The target is the phage gp6-like head-tail connector protein: MTDEEKKEYRDKLVEDCMKYNHIDYDDDKDIAETMVEAIASEELMELIPNFDPYNLTARQRLLVYSFVKELYDHREKYQNGTQQLTNAVSTMLLNEKYGGSSE

The starting antibody Fv, numbered sequentially along each chain, is: VH: EVQLVQSGAEVKKPGESLKISCKGSGYDFTNSWTGWVRQMPGKGLEWMGLIITIYSATEYSPSFQGQVTISADKSITTAYLQWSSLKASDTAMYYCARGQLLSPKPELSWGQGTLVTVSS VL: DIVMTQTPLSSPVTLGQPASISCRSSQSLQEKFKYTSLSWLQQRPGQPPRLLIYEVSNRASGVPDRFSGSGAGTDFTLKISRVEAEDVGVYYCMQESEIPITFGGGTKVEIK

Predicted complex (target, then binder):
């Protein structure tokens, strides 16, 4: 994919994520985009072998939407930058992956 | 070995509530989606909806939106399908199915089915 | 919702002969920004469904090589090169390129 095609894909993913989560305010578009980047282009790429952030399955898109909703509902905690968001996403993924099967 | 074990057959009357279960084992429950499929007597498969268990994200087929509730309990690796008020037309076999979420390679597994009979 | 239409509804086949099942989607499964996910399921009499083919043409684990899938766009095909007695059942196509997931109406394969 070209850089232009990647941007178009990401823009569509952010738009769809905002619709799904009822994020109706244009003012929140920048934070929604930052959250999508932290989840899809950073944390999921590290967690999932051969993950392609520009070719998500329908279920992977739903996963991104769900993470964004969680982060968005608590967005005041992450206003100081992308690294705080990335750390929060990584912690949530590790907790969910291991939290239900600790024997 | 991946296993999905569903709760037993149910005989109910219209208007009663019901919650059936699908207990999974042999896989990472949080790296999964669990879906529900209806098969009416002598008919084909109908997708009802799914839950992505890591954040309890649900999607419903339009025909089932508002008709059922899909949920999960991660602590006992169990997904649920629930009606608040059953109708005779809910008489069917109900299957749960599981696929991996965090891997593109499918390992689609199916439960044995739960027969629900709703009659007056 | 993506409507999946299967033909034929019933496919009586002489043992050892080929069978071919068609599935047509109401929208392309290969559109821009859409992950292509077309699967084929087999449901033997009295059993739950099982996965045969995923991502159009990949056989699931343990599925014999007499089963093959092909197709693109809106048109997809499952072929059984030599029908055996154990292949009796109903076959469904399933798309997962968009939520909600949708199935074809099913094709019954039986020995005549």
């Amino acid at each position: 994919m070209t850089d232009e095609e990647k941007k178009e894909y990401r823009d569509k993913l952010v738009e769809d994520c905002m619709k799904y989560n009822h994020i109706d305010y244009d003012d929140d578009k920048d934070i929604a985009e930052t959250m999508v980047e932290a989840i899809a282009s950073e944390e999921l790429m590290e967690l999932i072998p051969n993950f392609d952030p520009y070719n998500l399955t329908a279920r992977q898109r739903l996963l991104v939407y769900s993470f964004v909703k969680e982060l968005y509902d608590h967005r005041e905690k992450y206003q100081n930058g992308t690294q705080q968001l990335t750390n929060a996403v990584s912690t949530m993924l590790l907790n969910e992956k291991y939290g239900g099967s600790s024997e | 070995e991946v296993q999905l074990v569903q709760s037993g057959a149910e005989v109910k009357k219209p208007g009663e509530s019901l919650k059936i279960s699908c207990k999974g084992s042999g896989y990472d429950f949080t790296n999964s989606w669990t879906g529900w499929v209806r098969q009416m007597p002598g008919k084909g498969l109908e997708w009802m909806g799914l839950i992505i268990t890591i954040y309890s994200a649900t999607e419903y087929s339009p025909s089932f939106q508002g008709q059922v509730t899909i949920s999960a309990d991660k602590s006992i690796t169990t997904a649920y399908l629930q009606w608040s008020s059953l109708k005779a037309s809910d008489t069917a076999m109900y299957y749960c199915a599981r696929g991996q979420l965090l891997s593109p390679k499918p390992e689609l597994s199916w439960g044995q089915g739960t027969l629900v009979t709703v009659s007056s | 919702d993506i409507v999946m239409t299967q033909t034929p509804l019933s496919s009586p086949v002489t043992l050892g002969q080929p069978a071919s099942i068609s599935c047509r989607s109401s929208q392309s499964l290969q559109e821009k920004f859409k992950y292509t996910s077309l699967s084929w399921l087999q449901q033997r009499p009295g059993q739950p469904p099982r996965l045969l083919i995923y991502e159009v043409s990949n056989r699931a684990s343990g599925v014999p090589d007499r089963f093959s899938g092909s197709g693109a766009g809106t048109d997809f095909t499952l072929k059984i090169s030599r029908v055996e007695a154990e292949d009796v059942g109903v076959y469904y196509c399933m798309q997962e390129s968009e939520i909600p997931i949708t199935f074809g109406g099913g094709t019954k394969v039986e020995i005549k």

Every structure and outcome here is a computed prediction, not a laboratory measurement.

Heavy Tyr55 rests against target Ser66, Phe67, Glu70, Met92 and Glu96, and light Phe33 against target Glu8 and Tyr9. Is the variant with heavy Y55V and light F33N predicted to bind more tightly than the start?

No, about as tightly, so the start stays. The valine keeps only target Ser66 and Phe67, while the asparagine grazes target Asn55, Leu56 and Arg61. Neither aromatic ring seems essential in this pose.

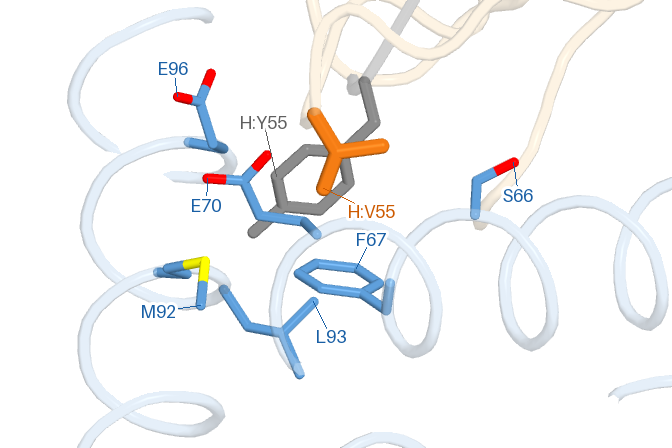
Heavy Y55V is shown with the old side chain gray, the new one orange, and target residues including Ser66, Phe67 and Met92 blue. Here and below, any dashes link polar atoms that lie close in one sampled model; the discussion ignores those that don't recur across predictions.

Is heavy L102V, at a leucine touching target Ile48, worth pursuing?

Not for binding, which is predicted to be unchanged. Valine still reaches that isoleucine, so a shorter hydrophobic side chain apparently suffices.

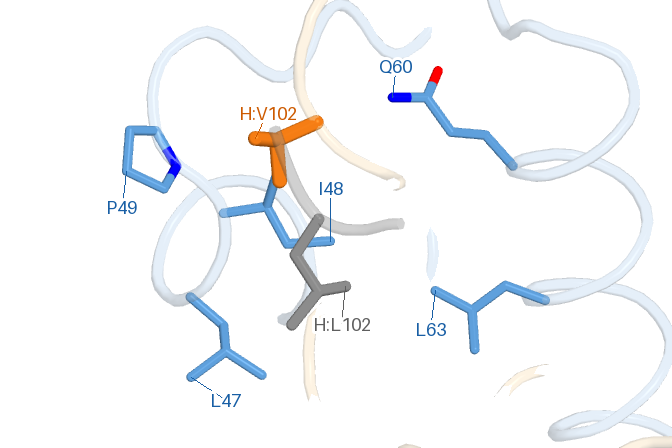
Heavy L102V is shown with target Leu47, Ile48 and Pro49.

Heavy Thr30 brushes target Lys97, and heavy Leu50 lightly touches target Arg59 and Leu62. What do heavy T30S and L50M do to binding?

Nothing notable; predicted binding holds steady. The serine skims target Glu96. The methionine settles against target Arg59 as heavy Ile52 leaves it, perhaps an even trade.

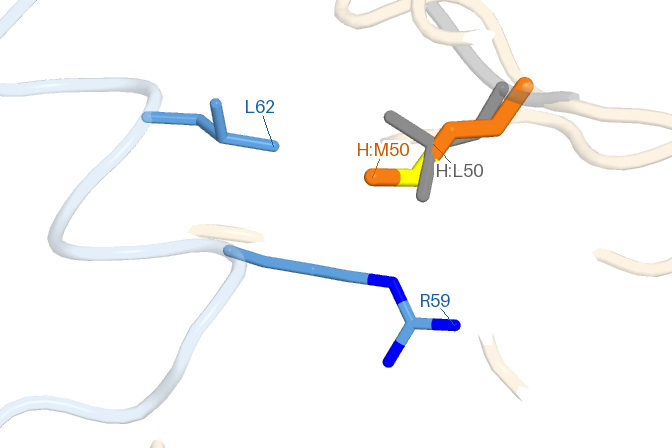
Heavy L50M is shown with target Arg59 and Leu62.

Heavy Glu59 lies against target Leu62, and light Phe33 against target Glu8 and Tyr9. Does heavy E59R with light F33Y retain, exceed or fall short of the start's predicted binding?

It falls short. The antibody cannot be placed reliably, so contacts offer no explanation, and the charge reversal cannot be separated from the added hydroxyl.

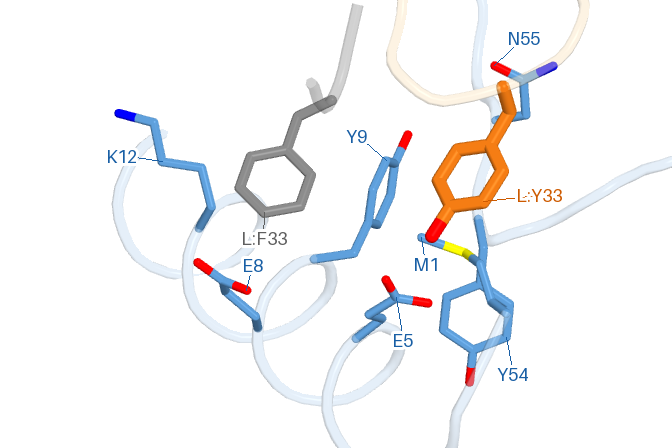
Light F33Y is laid onto the earlier design's pose, beside target Glu8, Tyr9 and Lys12.

Heavy Ile52 and Leu101 both touch target Arg59 and Leu63, the isoleucine also meets target Leu62, and light Lys32 pairs with target Glu8. Do heavy I52E, heavy L101Y and light K32N tighten predicted binding?

No, they loosen it, leaving the pose uncertain. Placing a charge beside leucines, enlarging a packed side chain and removing a salt bridge could each contribute.

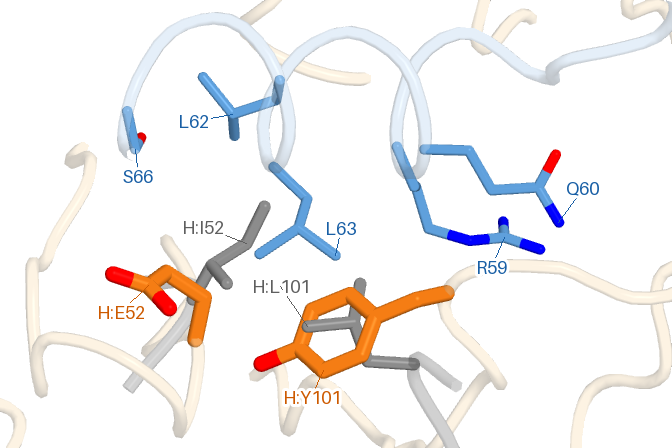
Heavy L101Y and I52E are shown with target Arg59, Leu62 and Leu63.

Heavy Asp28 and Ser103 make no lasting target contact, while light Tyr35 leans on target Thr57. Is the variant with heavy D28F, heavy S103F and light Y35F worth pursuing?

No, it is expected to bind worse. No dependable pose emerges to show whether the added bulk or the missing hydroxyl matters.

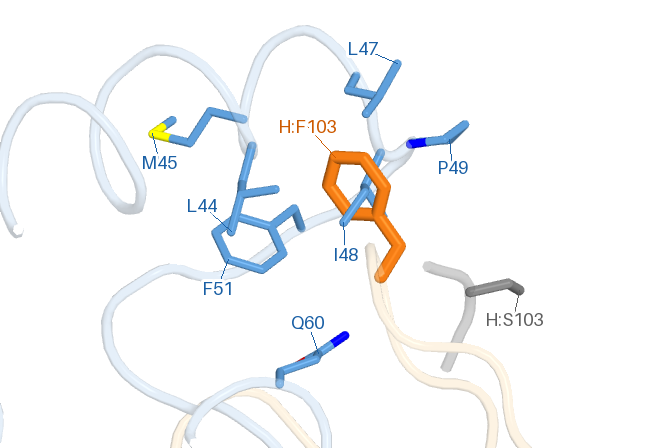
Heavy S103F is laid onto the earlier design's pose, near target Leu47, Ile48 and Phe51.

Heavy Trp33 and light Glu96 both contact target Arg59, the glutamate through a salt bridge, and light Ser97 grazes target Ala58 and Arg61. What do heavy W33L, light E96T and light S97T do to binding?

They weaken it in the prediction, and the antibody's placement is unresolved. Changing two partners of target Arg59 at once is a plausible cause.

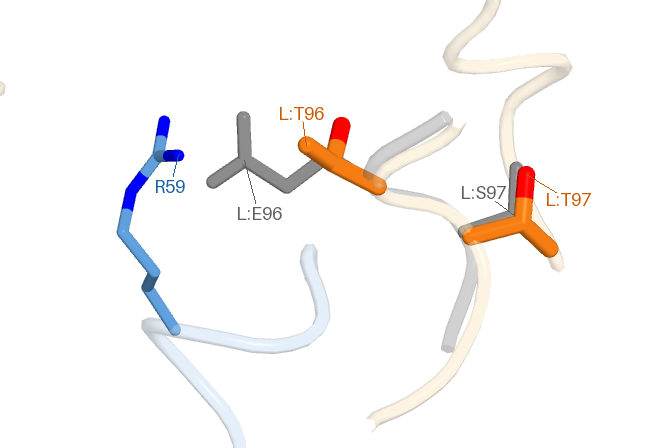
Light E96T and S97T are laid onto the earlier design's pose, beside target Arg59.

Does light E96Q alone, at the glutamate paired with target Arg59, retain, exceed or fall short of the start's computed binding?

It falls short, again without a trustworthy pose. Glutamine has nearly the shape of glutamate but no charge, which suggests that the salt bridge matters.

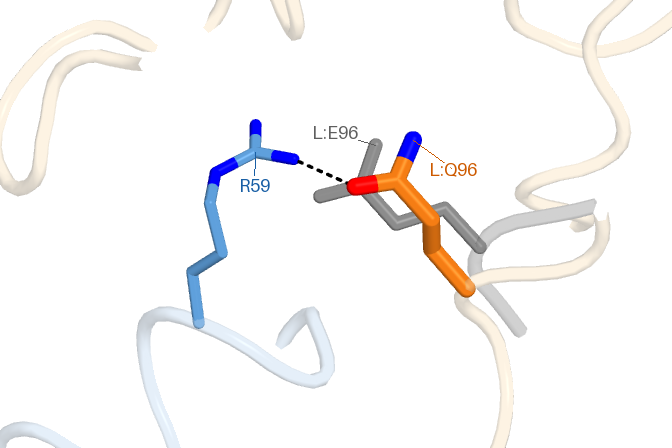
Light E96Q is shown with target Arg59.

Heavy Tyr55 spans target Ser66, Phe67, Glu70, Met92 and Glu96, and light Tyr35 touches target Thr57. Is heavy Y55V with light Y35H predicted to bind more tightly than the start?

Yes, far more tightly, and this becomes the best design so far. The histidine hydrogen-bonds to target Asn55 and fits against Leu56 and Thr57 in the same loop, while the valine touches target Ser66, Phe67 and Glu70. The pose shifts: heavy Ile52 gains target Ser66, heavy Ile54 gains target Phe67, and target Arg59 leaves heavy Trp33 and Ile52 and bonds to the backbone of heavy Gln100. Since heavy Y55V brings no gain alongside light F33N, the compact, polar histidine may be important, though no variant isolates it.

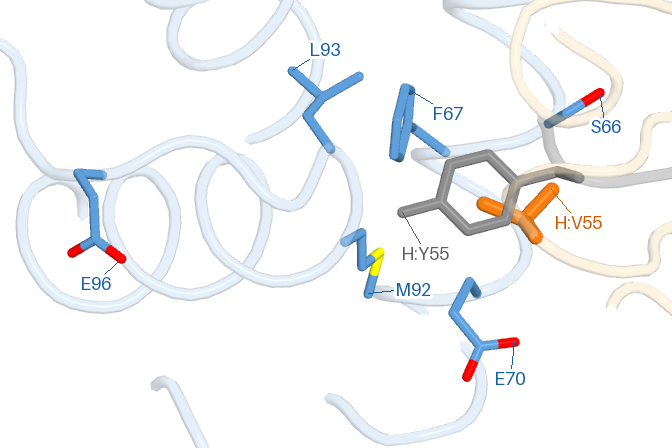
Heavy Y55V is shown with target Ser66, Phe67 and Glu70.

Is heavy Q100D, at the glutamine whose backbone bonds to target Arg59, worth pursuing?

Yes, it is predicted to bind better and is carried forward. The aspartate only brushes that arginine, heavy Lys74 gains packing against target Glu96, and light Lys32 loses a salt bridge to target Asp16. These contacts do not clearly explain the gain, though negative charge near the arginine may help.

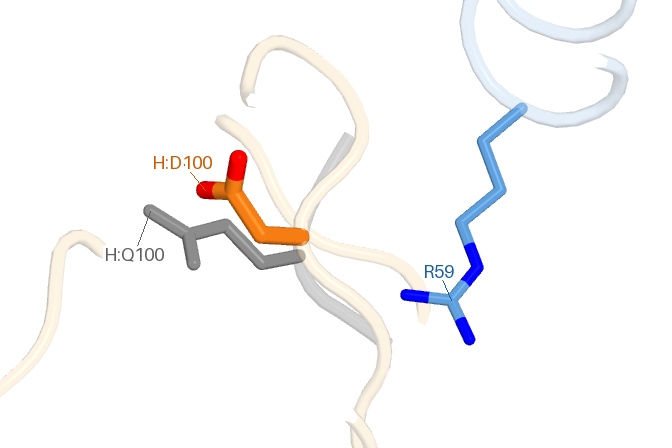
Heavy Q100D is shown with target Arg59.

What does light E96L, replacing the glutamate salt-bridged to target Arg59, do to binding?

It greatly weakens predicted binding. The leucine merely skims target Ala58 and Arg61. Target Arg59 turns to heavy Asp100 and the backbone of heavy Ser103, apparently without making up the loss. Like threonine and glutamine here, leucine lacks the charge this position seems to need.

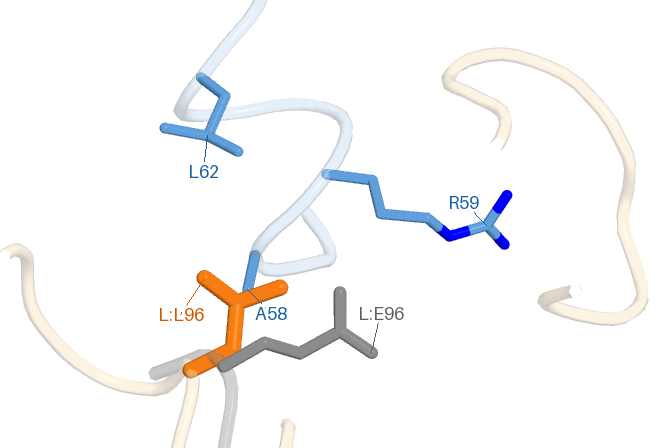
Light E96L is shown with target Ala58, Arg59 and Leu62.

Heavy Leu102 touches target Leu47 and Ile48 and bonds through its backbone to target Gln60. Light Phe33 now meets target Tyr9, Lys12, Leu13, Asp16 and Arg61, and light Lys34 meets target Asn55. Do heavy L102H, light F33V and light K34I retain, exceed or fall short of the modelled binding of the best design so far?

They fall far short. In a shifted pose, the histidine touches target Ile48 and Pro49, the valine keeps only target Tyr9, and the isoleucine scarcely reaches target Asn55. Losing the ring's broad coverage of the helix may be part of the cost.

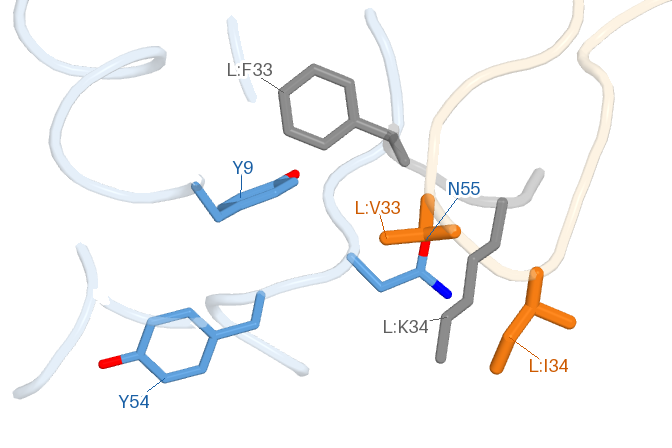
Light F33V and K34I are shown with target Tyr9, Tyr54 and Asn55, the old binder laid onto the new pose.

Heavy Val55 contacts target Ser66 and Phe67, light Lys32 lies against target Lys12, and light Ser37 grazes target Ala58. Do heavy V55I, light K32F and light S37A tighten predicted binding?

Yes, and all are carried forward. The isoleucine adds target Leu63 and Met92, the phenylalanine covers target Tyr9 and Lys12, and the alanine stays marginal. Heavy Trp33 regains target Arg59, and heavy Leu50 and Ile52 pick up target Leu62 and Leu63, respectively. Fuller hydrophobic packing and less repulsion between lysines may both help.

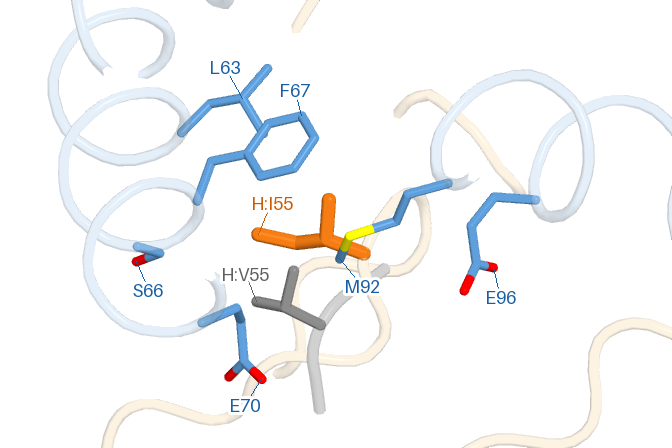
Heavy V55I is shown with target Leu63, Ser66, Phe67 and Met92.

Heavy Leu50 sits on target Leu62, and heavy Ile55 on target Leu63, Ser66, Phe67 and Met92. Is heavy L50V with I55Y worth pursuing?

No, it is predicted to bind far worse. The valine loses touch with the target. The tyrosine hydrogen-bonds to the backbone of target Leu63 and Phe67 but gives up target Met92, while heavy Ile52 loses target Leu63 and heavy Glu59 its bond to target Ser66. The valine may be too short, the tyrosine too bulky for this pose, or both.

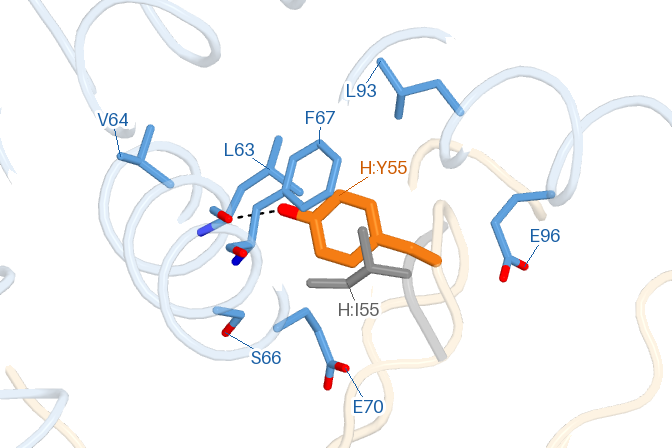
Heavy I55Y is shown with target Leu63, Ser66, Phe67 and Glu96.

Heavy Ile54 touches target Leu93, heavy Leu108 brushes target Arg59, and light Phe33 covers target Tyr9, Lys12, Leu13 and Arg61. What do heavy I54L, heavy L108M and light F33T do to binding?

They are predicted to weaken it. The leucine adds target Leu63 and the methionine remains peripheral, but the threonine keeps only a faint contact with target Arg61. The missing ring is a likely, though unproven, cause.

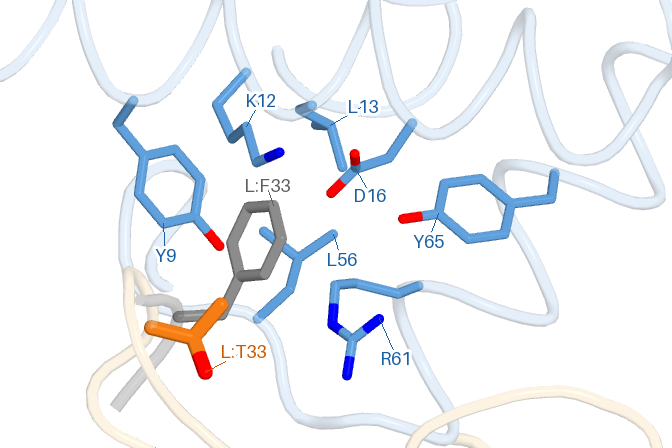
Light F33T is shown with target Tyr9, Lys12, Leu13 and Arg61.

Does heavy P106G, at a proline resting on target Arg59, retain, exceed or fall short of the predicted binding of the best design so far?

It retains it and is not adopted. The glycine's backbone hydrogen-bonds to the same arginine, perhaps offsetting the lost packing.

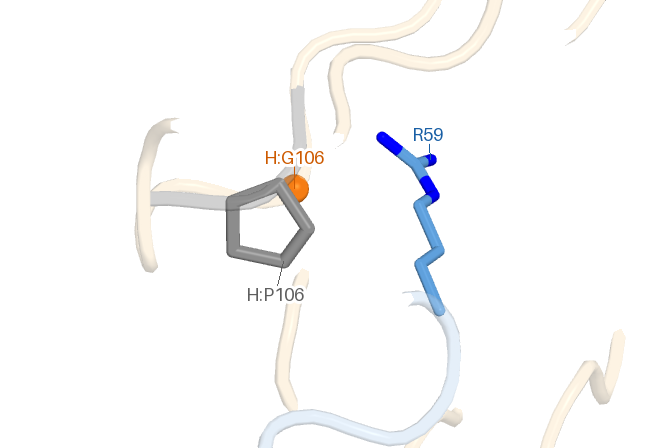
Heavy P106G is shown with target Arg59.

The best design overall carries heavy Y55I and Q100D with light K32F, Y35H and S37A. It is predicted to bind far better than the start, with moderate confidence in its interface: VH: EVQLVQSGAEVKKPGESLKISCKGSGYDFTNSWTGWVRQMPGKGLEWMGLIITIISATEYSPSFQGQVTISADKSITTAYLQWSSLKASDTAMYYCARGDLLSPKPELSWGQGTLVTVSS VL: DIVMTQTPLSSPVTLGQPASISCRSSQSLQEFFKHTALSWLQQRPGQPPRLLIYEVSNRASGVPDRFSGSGAGTDFTLKISRVEAEDVGVYYCMQESEIPITFGGGTKVEIK

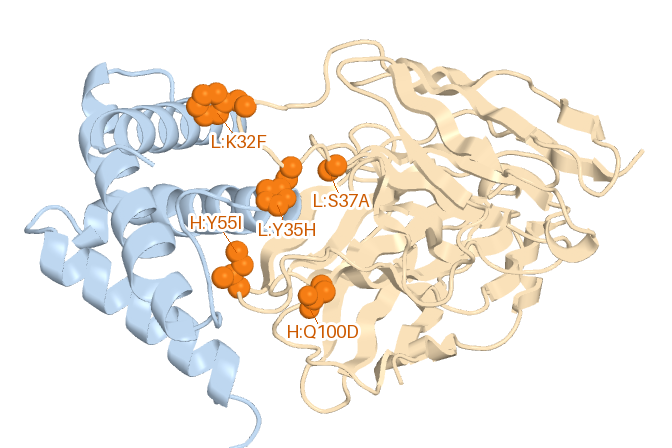
The whole final complex is shown with the target pale blue, the binder pale orange, and side chains that differ from the start as orange spheres.

What does this target want from a binder?

The predictions favor surrounding target Arg59 with a salt bridge from light Glu96, an aspartate at heavy 100, and packing from heavy Trp33 and Leu101. They favor aliphatic side chains at heavy 50, 52, 54 and 55, against the helical patch of target Leu62, Leu63, Phe67, Met92 and Leu93. They also favor phenylalanines at light 32 and 33 over target Tyr9 and Lys12, and a hydrogen-bonding histidine at light 35 beside target Asn55. Only the two acidic preferences rest on single substitutions; the rest are inferred from combinations.

Above all, the predictions argue against removing the charge at light 96. Less certainly, they discourage a charge at heavy 52 and, in the final pose, a small residue at light 33 or a shortened heavy 50 paired with a bulky heavy 55.